The starting design is a nanobody modelled against adenosylcobinamide kinase from Blautia liquoris. It leans mostly on its CDR3 loop, with support from CDR1 and CDR2. Every structure and binding outcome here comes from prediction, not measurement.

Target sequence: MIVIFGGAYQGKLEYAKKTYGLTDQDLFFCREDTDRVDFSRKAICYLDSFIYAMISRGEDPFEYLKKHAELLSDKIIICNDLSCGIVPTDPLMRRFREENGRILSYLCQNAGHVIRIFCSLPLTMKC

Starting nanobody: EVQLVESGGGLVQPGGSLRLSCAASGSIDTVLIQAWYRQAPGKGRELVAGIYKSGSTDYADSVKGRFTISRDNAKNTLYLQMNSLRPEDTAVYYCAFLRWNFEALREEKYWGQGTLVTVSS

Residues are numbered sequentially along each chain, not by an antibody scheme. In CDR3, Trp100 rests against the target's Tyr52, Leu82, Met93 and Phe96, while Glu107 and Lys109 hydrogen bond to target Thr89. The binder's Leu32 in CDR1 and its own Tyr52 in CDR2 both meet target Leu92. Each design is built on and compared with the reference, the best design up to that point. Mutations always refer to the binder.

The first design, p.Tyr52Ser, ranks far worse. The binder's tyrosine hydrogen bonds to target Asp90 and lies against Leu92, whereas the serine variant cannot be placed reliably. Serine keeps a hydroxyl but probably lacks the reach and surface to replace the ring.

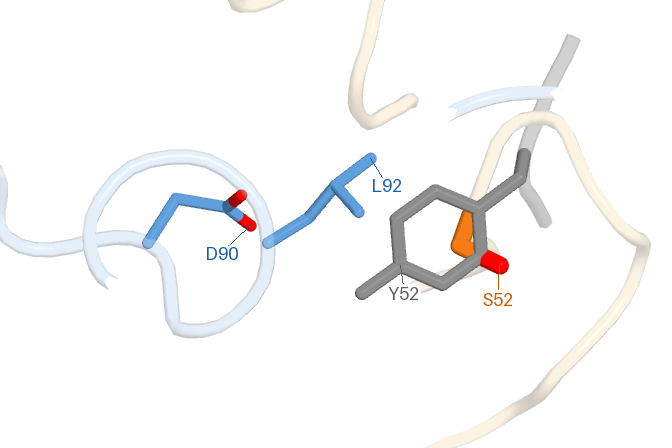
p.Tyr52Ser near target Asp90 and Leu92, with the old side chain gray, the new one orange and target residues blue. These views use one predicted model apiece and draw its polar contacts as dashes; the text follows the consensus of the predictions, so the two can differ.

With p.Lys53Pro/p.Leu98Met/p.Leu105Ser, predicted affinity falls sharply, and no dependable pose emerges. Lys53 in CDR2 has no consistent partner in the reference, and Leu98 in CDR3 only grazes the target. Leu105, also in CDR3, nestles against target Ala8, Asn80 and Leu82. Losing that packing could matter, but so could a proline constraining CDR2.

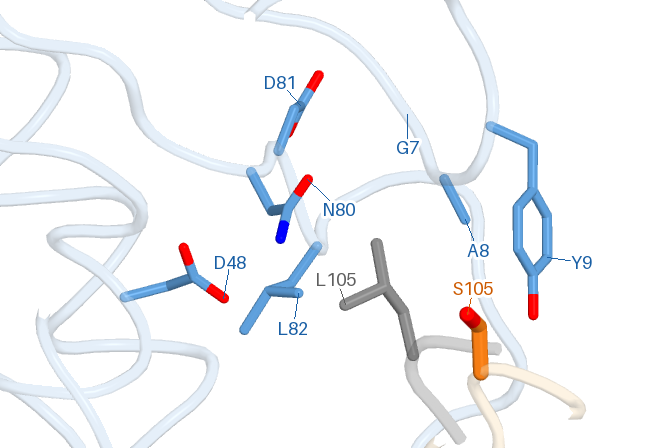
p.Leu105Ser, overlaid on the reference pose, near target Ala8, Asn80 and Leu82.

On its own, p.Leu105Ile is predicted to diminish binding greatly, again leaving the placement uncertain. Isoleucine is as hydrophobic as leucine but branches closer to the backbone. In this pose, the site by target Ala8, Asn80 and Leu82 seems sensitive to shape.

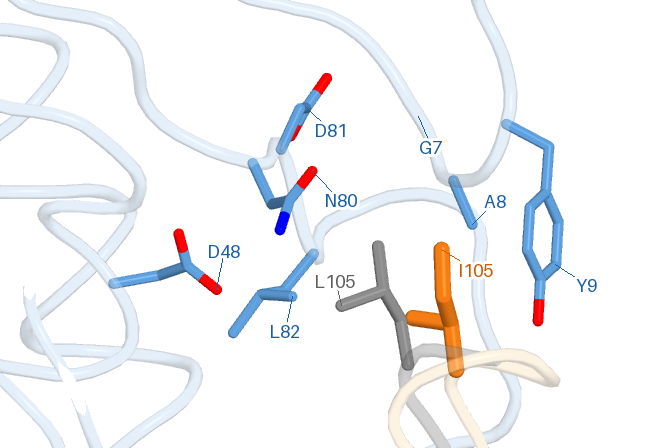
p.Leu105Ile, overlaid on the reference pose, near target Ala8, Asn80 and Leu82.

The design p.Thr30Arg/p.Phe102Leu/p.Glu103Tyr ranks much worse and has no trustworthy pose. In the reference, Thr30 of CDR1 brushes target Glu32. In CDR3, Phe102 lies against target Glu32, Ser49 and Tyr52, and Glu103 makes a backbone hydrogen bond to Tyr9. Any of these could be disturbed.

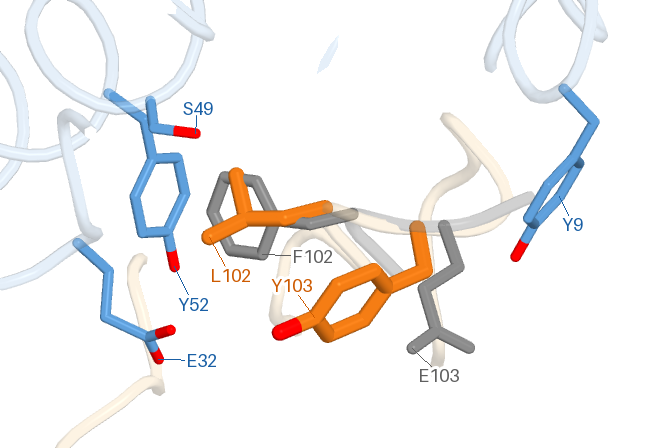
p.Phe102Leu/p.Glu103Tyr near target Tyr9, Glu32, Ser49 and Tyr52.

With p.Leu32Asp, the modelled interface deteriorates. Leucine covers target Leu92 and Met93, while aspartate sits against target Tyr52 and close to Glu32. Trading hydrophobic contact for neighbouring negative charges is the likely cost. The starting design remains the reference.

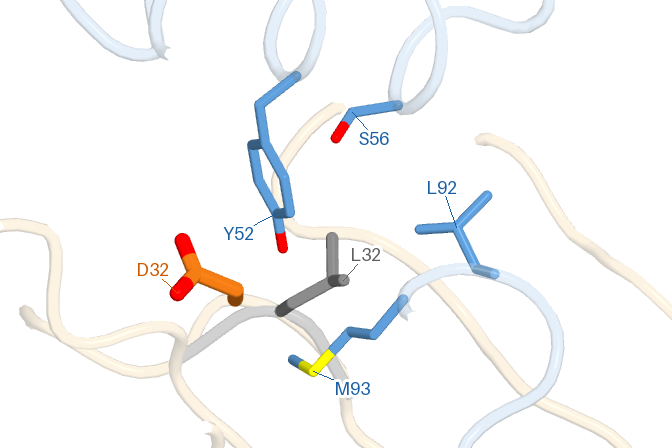
p.Leu32Asp near target Tyr52, Leu92 and Met93.

Next, p.Tyr52Trp/p.Ser54Arg/p.Phe102Tyr is predicted to boost binding, and the pose shifts. Position 52 gives up its hydrogen bond to target Asp90, and the larger ring spreads across target Tyr52, Ile55, Ser56, Leu92 and Phe96, a mostly hydrophobic helical surface. Position 54 in CDR2, which only skimmed target Ser56, now forms a salt bridge with Asp35 and a hydrogen bond to the Asp33 backbone, though it also approaches the positive Arg57. Residue 102 moves over to target Ala8 and Leu82.

Elsewhere, binder Trp100 leaves target Tyr52 and Phe96, Leu32 gains a backbone hydrogen bond to target Tyr52, and Ile33 takes up Leu92 and Met93. This comparison cannot credit any one mutation, and all three enter the new reference.

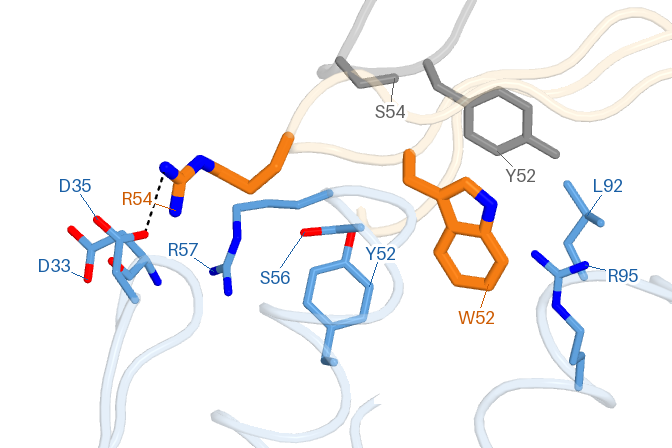
p.Tyr52Trp/p.Ser54Arg near target Asp33, Asp35, Tyr52, Arg57 and Leu92.

With p.Arg54Ala, predicted affinity rises. Alanine surrenders the bonds to target Asp33 and Asp35 but still touches Ser56 and Arg57. Relief from repulsion with Arg57 may outweigh a salt bridge, which often contributes little when exposed to water. This design becomes the reference.

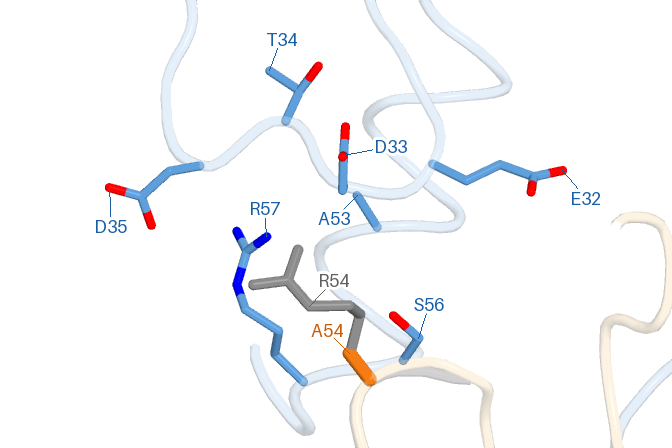
p.Arg54Ala near target Asp33, Asp35, Ser56 and Arg57.

The combination p.Trp52Ser/p.Asp58Phe/p.Arg106Gln ranks far worse, with no reliable placement. It removes the broad tryptophan ring and the acid through which Asp58, in CDR2, pairs with target Arg95. It also alters CDR3's Arg106, which leans on target Ile86. Either of the first two losses looks costly, but they are not separated here.

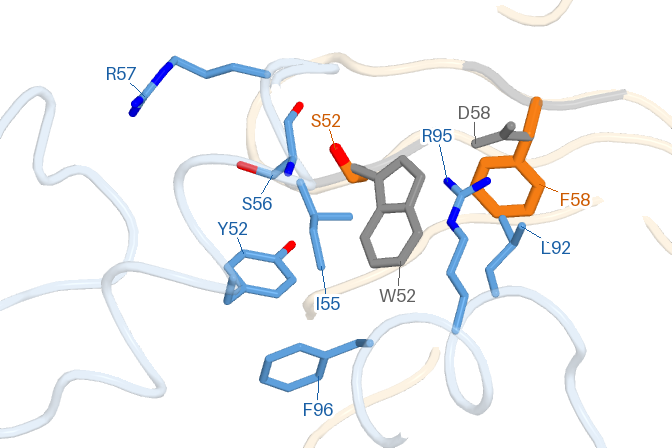
p.Trp52Ser/p.Asp58Phe, overlaid on the reference pose, near target Tyr52, Leu92, Arg95 and Phe96.

The modelled interface deteriorates markedly with p.Asp58Asn/p.Leu98Val/p.Leu105Val. Asn58 still touches target Leu92, but a neutral hydrogen bond to Arg95 replaces the salt bridge. Val98 keeps target Asp90 and adds Met93. Since the pose shift, Leu105 has sat against target Cys84, bonded backbone to backbone with Ile86; valine loses both and meets Gly85 instead. The changes at 58 and 105 are the likelier causes.

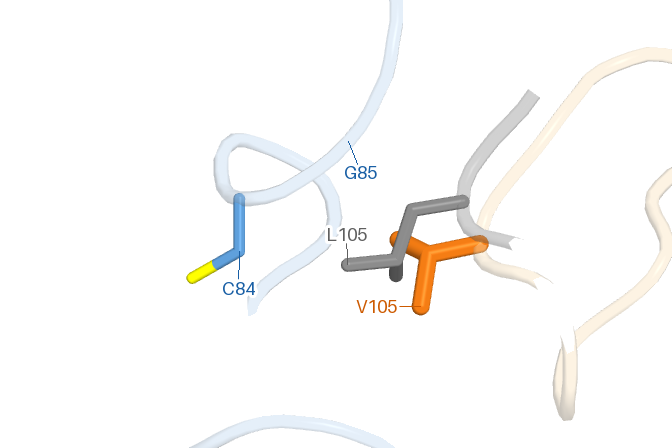
p.Leu105Val near target Cys84 and Gly85.

For p.Ile33Ser/p.Leu105Gln/p.Glu107Met, predicted affinity falls steeply. Ser33 in CDR1 lacks isoleucine's packing against target Leu92 and Met93, and Gln105 leaves Cys84 and Ile86 for Tyr9. Met107 touches target Met93 but cannot reproduce glutamate's hydrogen bonds to Thr89 and the backbone of Thr89 and Asp90. A new salt bridge from binder Lys109 to target Asp90 apparently does not compensate.

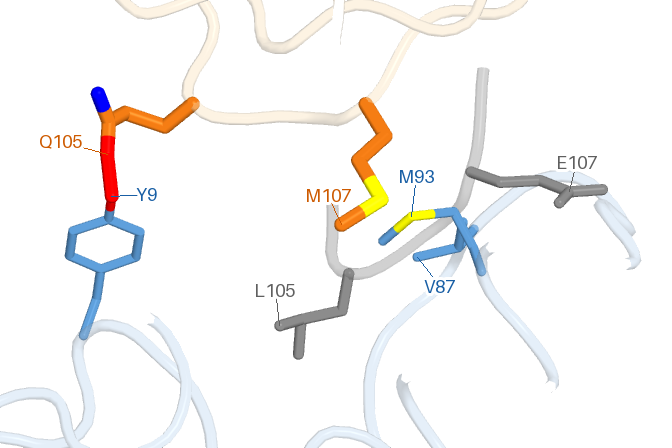
p.Leu105Gln/p.Glu107Met near target Tyr9, Val87 and Met93, with the earlier binder overlaid on the new pose.

The reversion p.Trp52Tyr is predicted to diminish binding substantially. Tyrosine keeps most of tryptophan's neighbours and adds a hydrogen bond to the backbone of target Leu92, but it misses Phe96. The salt bridge from binder Lys53 to target Glu32 also goes, as does Tyr102's contact with target Ala8. This single mutation isolates tryptophan's value in the current reference, where its larger ring probably fills the surface better and steadies the pose.

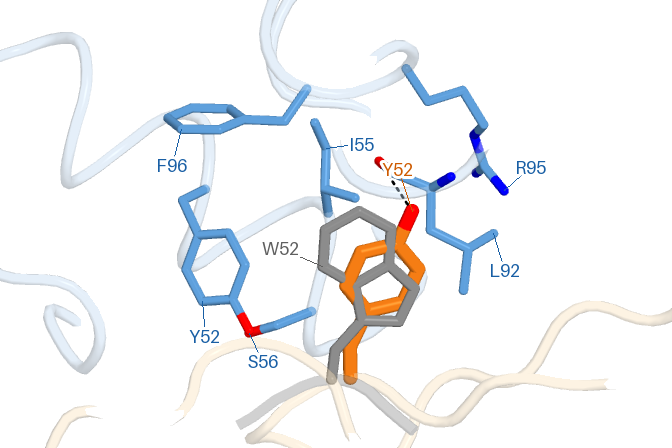
p.Trp52Tyr near target Tyr52, Ile55, Leu92 and Phe96.

Applied to the current reference, p.Leu105Ile ranks about the same, and it is not carried forward. Isoleucine retains target Cys84 and the backbone bond with Ile86 and adds Leu82 and Gly85, while binder Leu32 loses target Phe96. The same mutation was very costly in the starting design, so tolerance seems to depend on where the pose puts the residue.

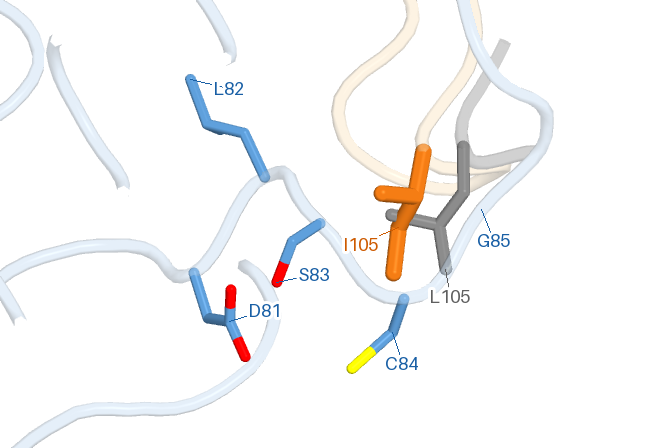
p.Leu105Ile near target Leu82, Cys84 and Gly85.

The design p.Arg106Asn ranks worse, although asparagine touches target Ile86 just as arginine does. Binder Leu32 loses target Phe96, but that also happened in the previous design without an overall penalty. The contacts do not explain this result.

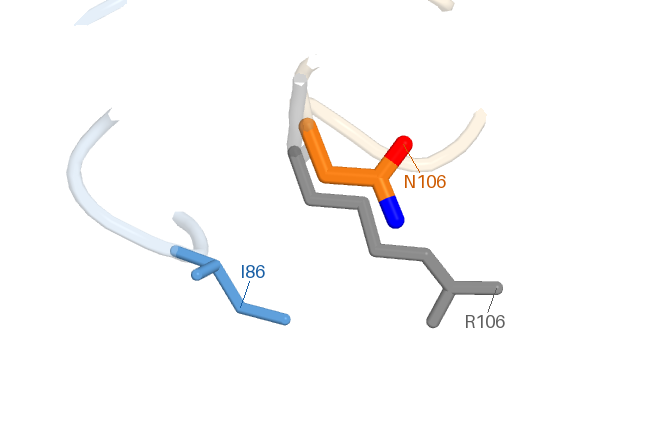
p.Arg106Asn beside target Ile86.

With p.Leu32Asn/p.Tyr102Arg/p.Leu105Arg, the modelled interface deteriorates severely. Asn32 adds a hydrogen bond to target Tyr52 but loses Phe96. Arg102 exchanges target Ala8 and Leu82 for salt bridges with Glu32 and Asp48, while binder Lys53 loses its bonds to target Glu32 and Tyr52. Arg105 only grazes the loop leucine held. The new polar bonds seem a poor trade for what is lost.

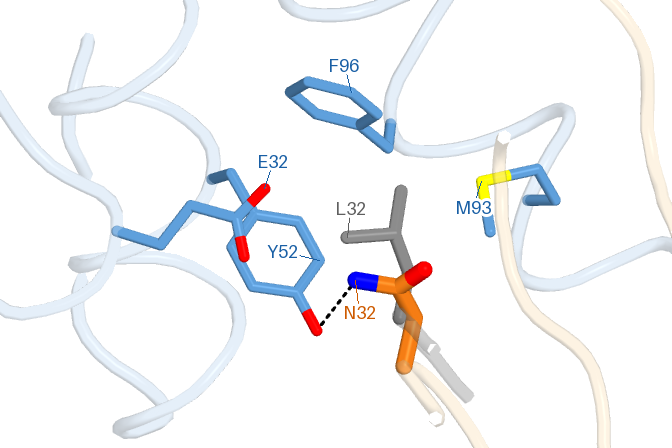
p.Leu32Asn near target Glu32, Tyr52, Met93 and Phe96.

In CDR3, p.Leu98Phe/p.Arg99Met/p.Glu107Tyr is predicted to diminish binding heavily. Phe98 keeps target Asp90 and adds Met93, and position 99 goes from slight contact with Met93 to nothing consistent. Tyr107 also meets Met93, abandoning Pro88 and the hydrogen bonds to Thr89 and Asp90. Both designs replacing Glu107 fare poorly, suggesting those bonds matter, though neither changes it alone.

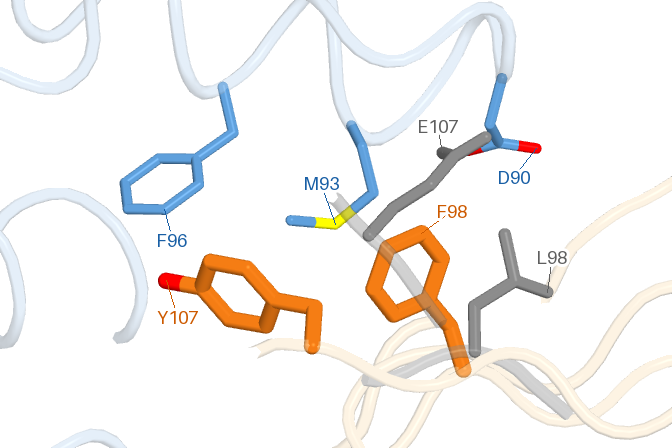
p.Leu98Phe/p.Glu107Tyr near target Asp90, Met93 and Phe96, with the earlier binder overlaid on the new pose.

With p.Lys109Asp, predicted affinity falls a long way, and the pose becomes uncertain. Lysine donates a hydrogen bond to target Thr89. Aspartate is shorter and would bring negative charge near target Asp90 and the binder's own Glu107, so repulsion may compound the lost bond.

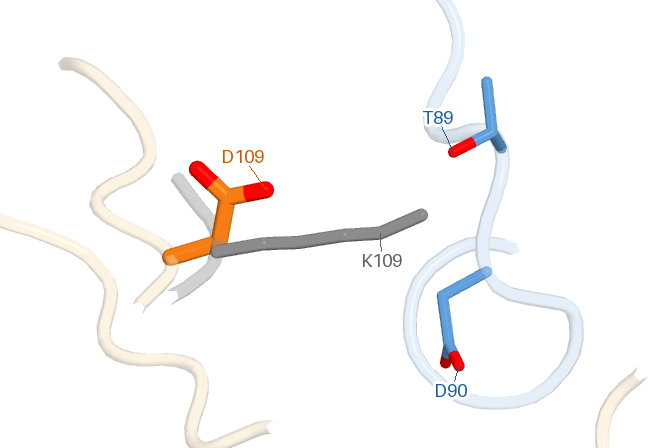
p.Lys109Asp, overlaid on the reference pose, near target Thr89 and Asp90.

The design p.Asp58Asn/p.Tyr102Asn/p.Leu105Asn ranks much worse and yields no dependable pose. It removes the charge paired with target Arg95, the ring against Ala8 and Leu82, and the leucine beside Cys84. Small, neutral, polar side chains probably replace these poorly, though the blame cannot be apportioned.

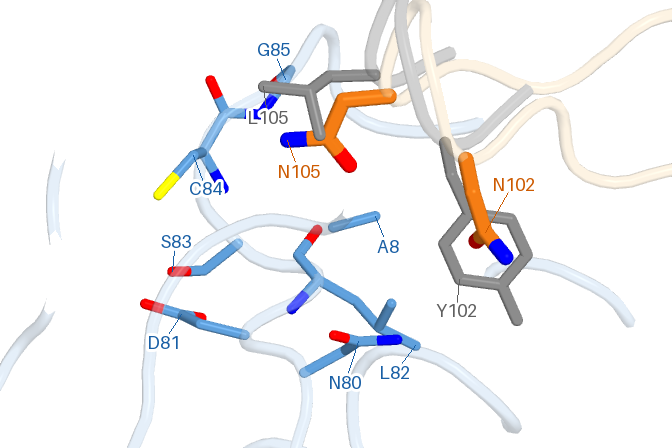
p.Tyr102Asn/p.Leu105Asn, overlaid on the reference pose, near target Ala8, Leu82 and Cys84.

The best design overall is p.Tyr52Trp/p.Ser54Ala/p.Phe102Tyr relative to the start. It ranks far better than the starting nanobody, and its interface is predicted with confidence.

Final nanobody: EVQLVESGGGLVQPGGSLRLSCAASGSIDTVLIQAWYRQAPGKGRELVAGIWKAGSTDYADSVKGRFTISRDNAKNTLYLQMNSLRPEDTAVYYCAFLRWNYEALREEKYWGQGTLVTVSS

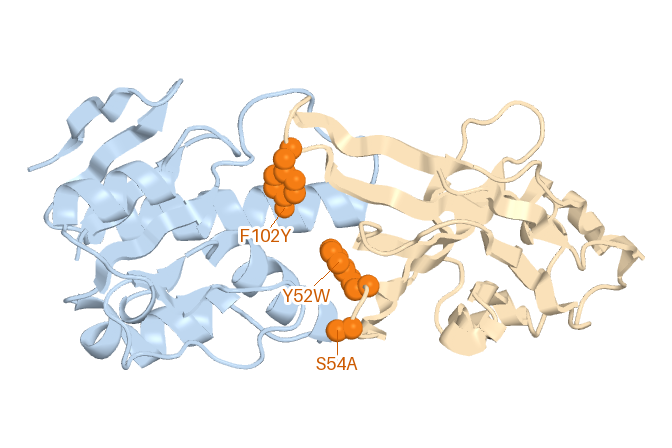
The final complex, with the target pale blue, the binder pale orange and side chains that differ from the start shown as orange spheres.

For this target, the predictions favor hydrophobic cover over the helical surface around its Tyr52, Ile55, Leu92, Met93 and Phe96. Tryptophan at binder position 52 has the clearest support, with Leu32 and Ile33 alongside. At 54, next to target Arg57, small neutral alanine is preferred to arginine. In CDR3, Trp100 lies against target Pro88 and Met93, and Tyr102 against Ala8 and Leu82, though neither was varied alone. Position 105 accepts leucine or isoleucine in the final pose, both keeping the backbone bond to target Ile86, and arginine is favored over asparagine at 106.

Around that packing, the predictions favor specific polar partners: Lys109 for target Thr89 and, on less direct evidence, Glu107 for the Thr89–Asp90 loop and Asp58 for Arg95. They argue against a smaller side chain at binder position 52, acids at 32 or 109, and giving up hydrophobic contact merely to add a hydrogen bond or salt bridge.